The target is shikimate kinase from Armatimonadota.

Target sequence: MVTSLTPNLVLVGFMGSGKSTIGRRCAHDLGYGFVDTDSIIEAQERTSVAEIFAARGESGFRDLETAAVEEAASRDHRVIATGGGAVLRQSNREALRRTGIVIWLRITPEEIVARCGDGRTRPLLARSEDRLERVTALLQEREPAYAAAAHRQVCSTGLTRREAAQRVLRVYDELKRTWCLPAPSAP

Starting binder: QSSESFEEFLDSFLDYAQKVNPNLTKDEFYELFAEYQKKKNYVLSSEDKEYFPEMMQIAYYDFKKKNQ

All structures and binding changes described here are computational predictions, and none has been checked by experiment.

The first variant carries F33M, in the binder's second helix. The starting design cannot be placed reliably on the target, so F33 has no known partner. Predicted binding is about the same. The placement is still uncertain, and the start remains the working design.

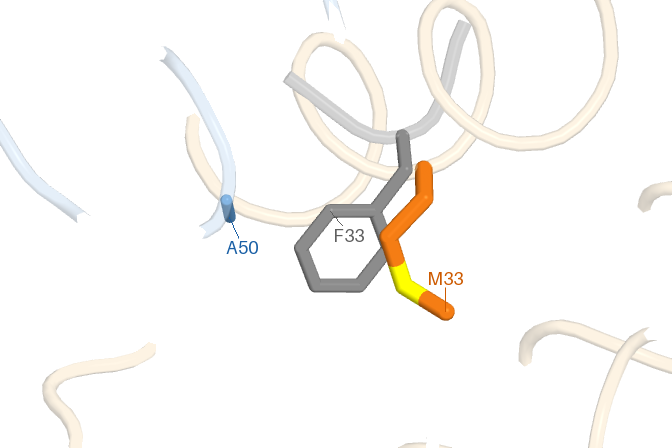
Binder substitution F33M near target A50, with the old side chain in gray, the new one in orange and target residues in blue. Throughout, dashed lines are the polar contacts of just the one model drawn; a bond that most other predictions lack is treated as absent in the text.

S5N+F52M+E54N alters a loop residue and two positions in the binder's third helix, all without established contacts. This variant is predicted to bind more weakly and is dropped. It too lacks a dependable pose, so contacts cannot explain the loss.

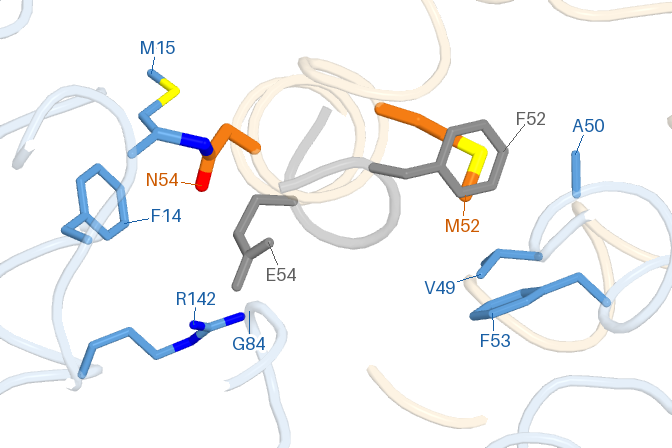
Binder F52M and E54N, with target F14, M15, V49, A50, F53 and R142.

E31K+Y51N+P53D changes one position in the second helix and two in the third, again with no known partners. The combination is predicted to boost binding greatly and becomes the working design. The binder now has a defined placement: its K31 rests against target A54, and its N51 against target M15. Binder D53 lies on target F53 and forms salt bridges with target R62 and R142, despite the like charge of target E58 nearby. A carboxylate paired with arginines is a plausible anchor, though the gain belongs to the three substitutions together.

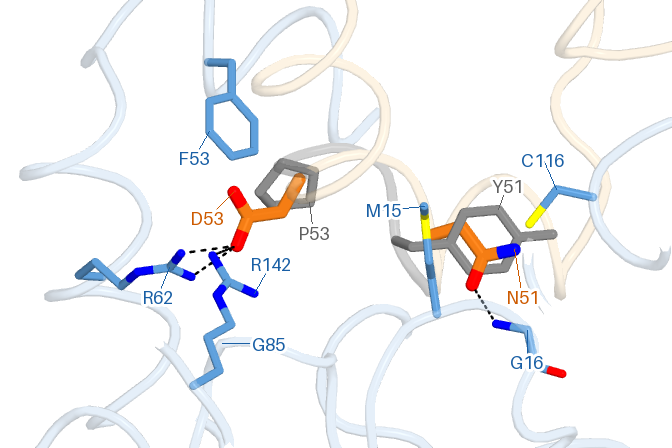
Binder Y51N and P53D, with target M15, F53, R62 and R142.

D27E+N51P+D53A replaces binder D27, which grazes target G57, along with N51 and D53, whose contacts we have just seen. It is expected to hurt badly and is rejected. Binder P51 and A53 still touch target M15 and F53, respectively, while binder E27 has no lasting partner. The salt bridges from position 53 vanish, as do links from binder E7 to target R131 and binder E50 to target S20. A new hydrogen bond from binder Q57 to target R142 does not compensate. Losing the carboxylate may be responsible, but proline could also disturb the helix.

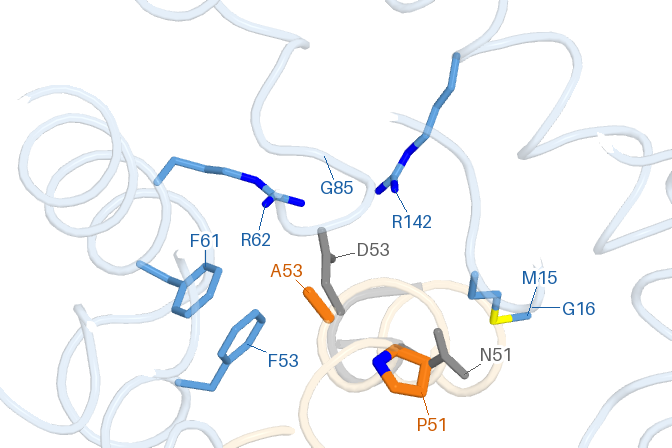
Binder N51P and D53A, with target M15, F53, R62 and R142.

S5M+E47N changes a loop position and a third-helix position, neither in steady contact with the target. Predicted binding holds level, and the working design stays. Binder M5 only brushes target D118 and binder N47 finds no partner, so little seems to change at the interface.

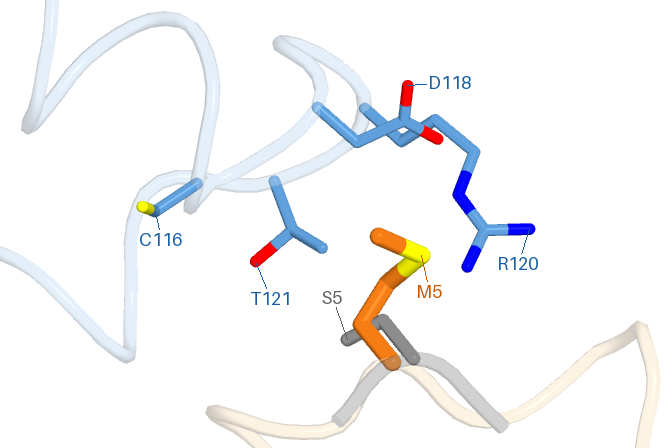
Binder S5M, with target C116, D118, R120 and T121.

In D11E+Q57N, the old first-helix D11 pairs with target R131, and the old Q57 hydrogen-bonds to target E58. The variant is predicted to bind about as tightly and is not kept. The longer binder E11 reaches target R127 as well as R131, while the shorter binder N57 only skims target E58, L138 and R142. Gain and loss may cancel, or both may be minor.

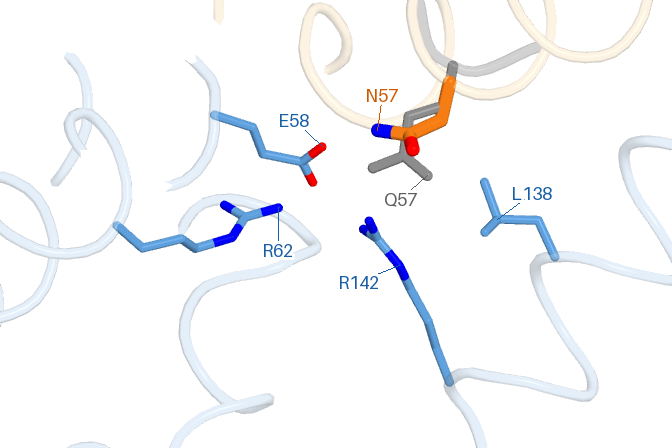
Binder Q57N, with target E58, R62, L138 and R142.

K26R+D53Q+M55W replaces binder K26, which pairs with target E58, the arginine-bound D53, and M55, which lies against target M15. It is expected neither to help nor to hurt, and is set aside. Binder R26 keeps its salt bridge, and binder W55 extends to target C116 and R131. Binder Q53 hydrogen-bonds to target D38, R62 and the G85 backbone, although salt bridges from binder D11 and E54 disappear too. In this combination, a neutral amide appears able to stand in for the carboxylate.

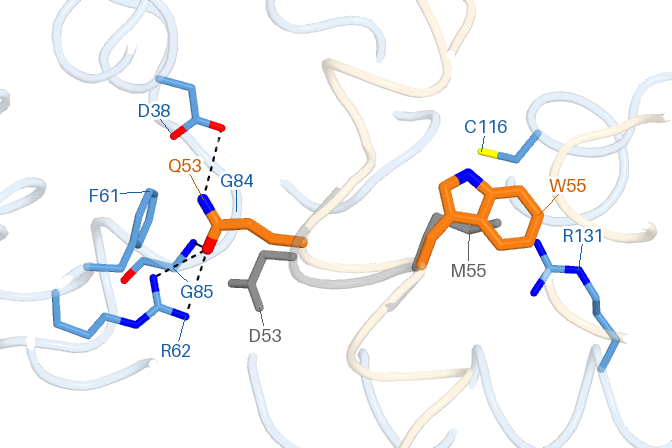
Binder D53Q and M55W, with target D38, R62, G85, C116 and R131.

E47V alone changes a third-helix residue with no persistent target contact. It is predicted to diminish binding sharply and is discarded. The binder no longer has a reliable placement, a result the contacts do not explain. Asparagine was tolerated here alongside S5M, so charge seems dispensable; perhaps a hydrophobic, β-branched residue suits this part of the helix poorly.

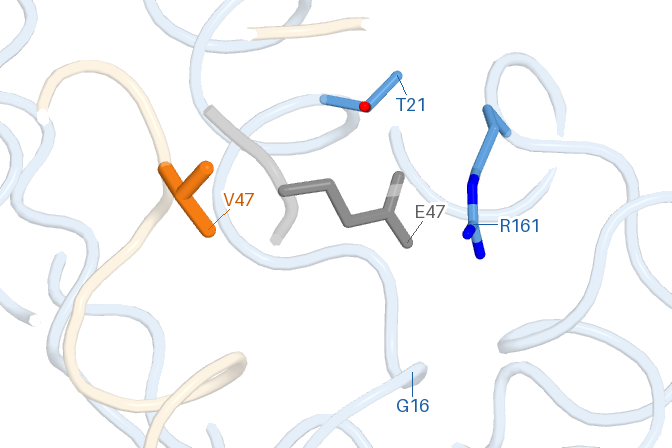
Binder E47V overlaid on the working design's pose, with target G16, T21 and R161.

D53E+D62E lengthens two binder acids, D53 at target R62 and R142, and D62 at target R131 and R134. Predicted binding is essentially unchanged, so both aspartates stay. Binder E53 preserves its salt bridges, while binder E62 keeps only the one to target R131. These long, flexible arginines apparently allow some latitude in reach.

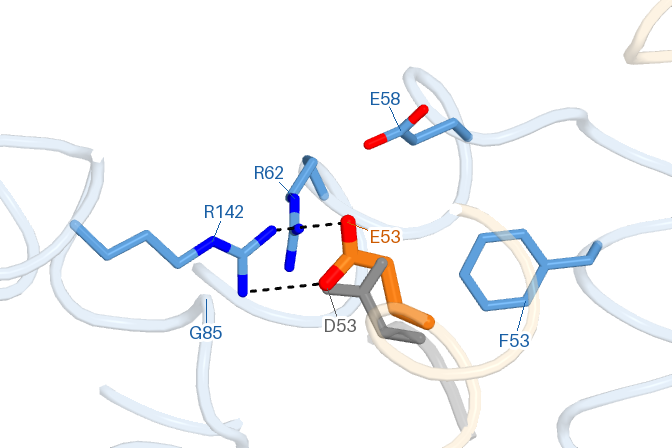
Binder D53E, with target F53, E58, R62 and R142.

I58L+Y61F alters binder I58, nestled against target M15, V135 and L138, and binder Y61, which leans on target R134. The variant is predicted to bind much as before and is not adopted. Binder L58 keeps those hydrophobic contacts and adds target R134, which binder F61 still touches but binder D62 releases. Similar nonpolar shapes seem to serve equally well here.

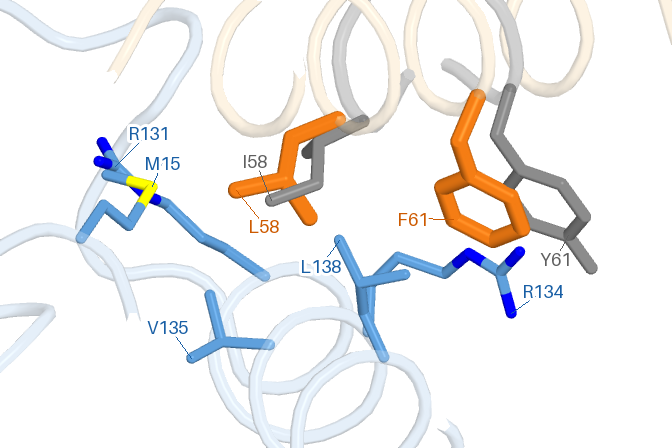
Binder I58L and Y61F, with target M15, R131, R134, V135 and L138.

Y30V+S46H+F52Q replaces binder Y30, which contacts target F53, S46, which has no steady partner, and F52, which covers target V49, A50 and F53. It is predicted to bind far more weakly and is dropped. No dependable pose remains. Removing both rings from one hydrophobic patch is a likely cause, though the three effects cannot be separated.

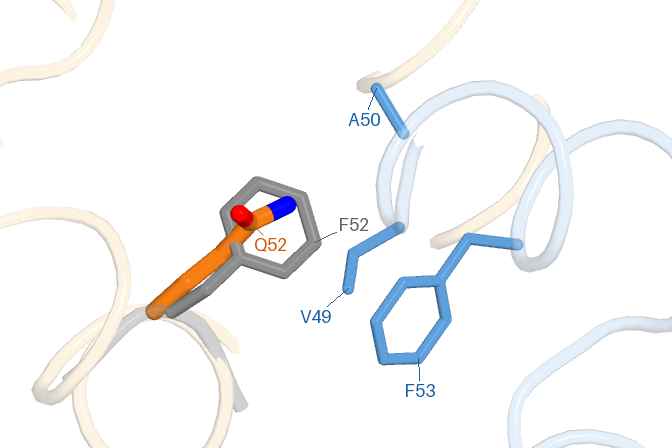
Binder F52Q, with target V49, A50 and F53.

D53R reverses the charge of the binder residue paired with target R62 and R142. This is expected to hurt severely and is rejected. Binder R53 touches target F53 and F61 and pairs with target E65, but puts a positive charge beside target R62. Links from binder E7 to target R131 and binder Q57 to target E58 also break. Since aspartate, glutamate and glutamine can all accept hydrogen bonds from arginine, the likely problem is trading such a partner for a bulky, repelling one.

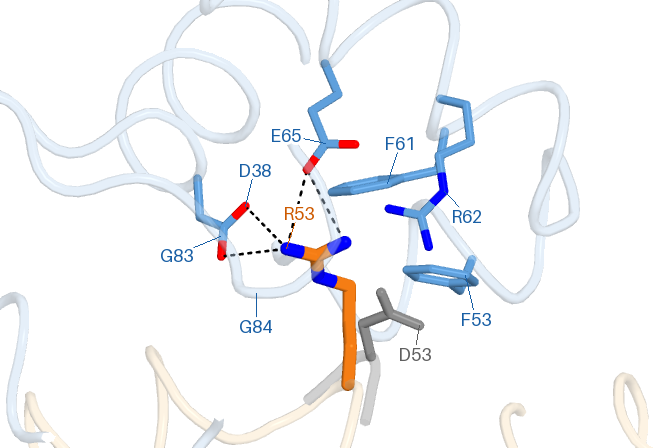
Binder D53R, with target F53, F61, R62 and E65.

E7A+E54P removes two well-connected acids. Binder E7 pairs with target R131 and contacts target L125, including its backbone. Binder E54 sits among target F14, M15, G84 and L138, hydrogen-bonds to target Y146 and the M15 backbone, and pairs with target R142. The variant is predicted to bind more weakly and is not kept. Binder A7 touches only target L125, and binder P54 only target F14 and M15. The missing polar bonds probably matter, and proline may strain the helix.

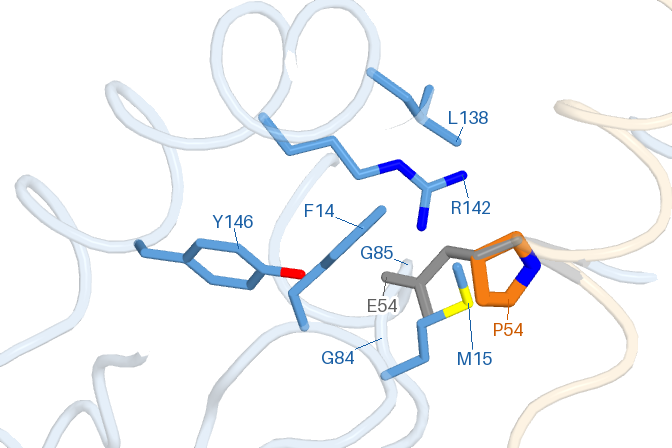
Binder E54P, with target F14, M15, G84, L138, R142 and Y146.

F52Y adds a hydroxyl to the binder ring covering target V49, A50 and F53. It is expected to help and becomes the working design. Binder Y52 touches the same residues, so the contacts leave the gain unexplained. Tyrosine may preserve the packing while offering water a more polar edge.

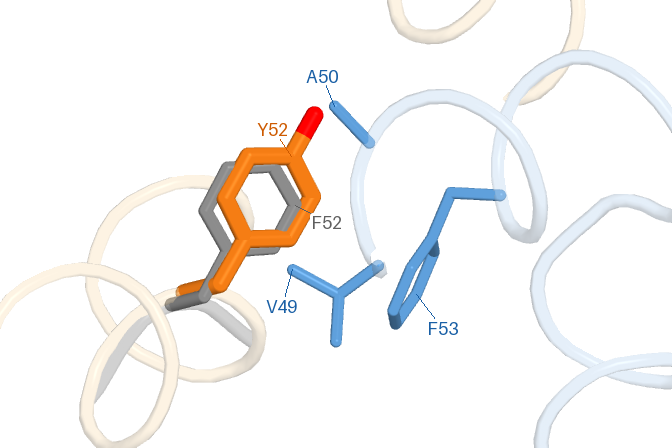
Binder F52Y, with target V49, A50 and F53.

F13L+F29L shrinks residues in the binder's first and second helices, neither in lasting contact with the target. The pair is predicted to boost binding and is carried forward. The leucines also stay off the target, but binder F33 now meets target A50. Binder K49 leaves target V49, and binder K66 no longer sits near the like charge of target R127. The effect is probably indirect, through repacking of the binder's helices.

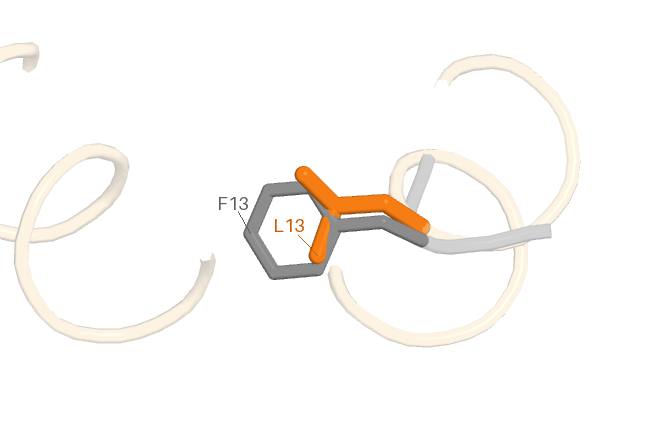
Binder F13L, with no target residue close enough to be drawn.

The best design overall carries F13L+F29L+E31K+Y51N+F52Y+P53D. It is predicted to bind far more tightly than the start, with a confidently modelled interface.

Final binder: QSSESFEEFLDSLLDYAQKVNPNLTKDELYKLFAEYQKKKNYVLSSEDKENYDEMMQIAYYDFKKKNQ

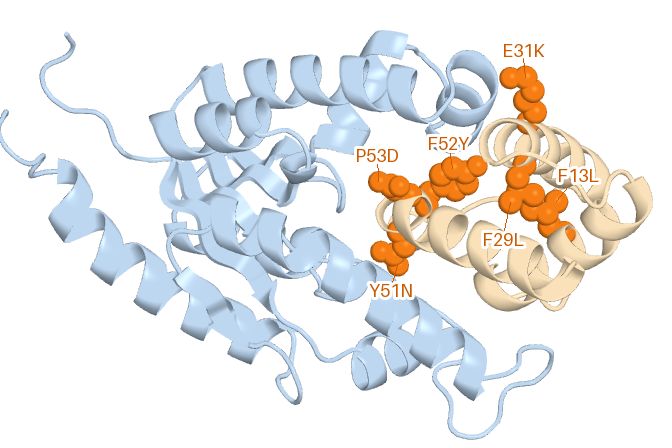
The final complex, with the target in pale blue, the binder in pale orange and side chains that differ from the start as orange spheres.

The predictions favor a binder whose third helix carries most of the interface. Binder position 53 suits an acid facing target R62 and R142, or possibly glutamine. Glutamate at binder 54 engages target R142 and the M15 backbone, although its contribution was never isolated. Aromatic rings at binder 30, 33 and 52, preferably tyrosine at 52, cover the target patch of V49, A50 and F53. Binder 55 and 58 suit hydrophobic side chains against target M15, with 58 also reaching target V135 and L138, and a ring at binder 61 rests on target R134.

Around this core, the favored design keeps acids at binder 7, 11 and 62 for target R131, lysines at binder 26 and 31, asparagine at 51, and leucines at 13 and 29. The predictions argue against arginine at binder 53 and valine at 47. With less certainty, because these came in combinations, they also discourage alanine at binder 7 or 53, proline at 51 or 54, and loss of the rings at 30 and 52.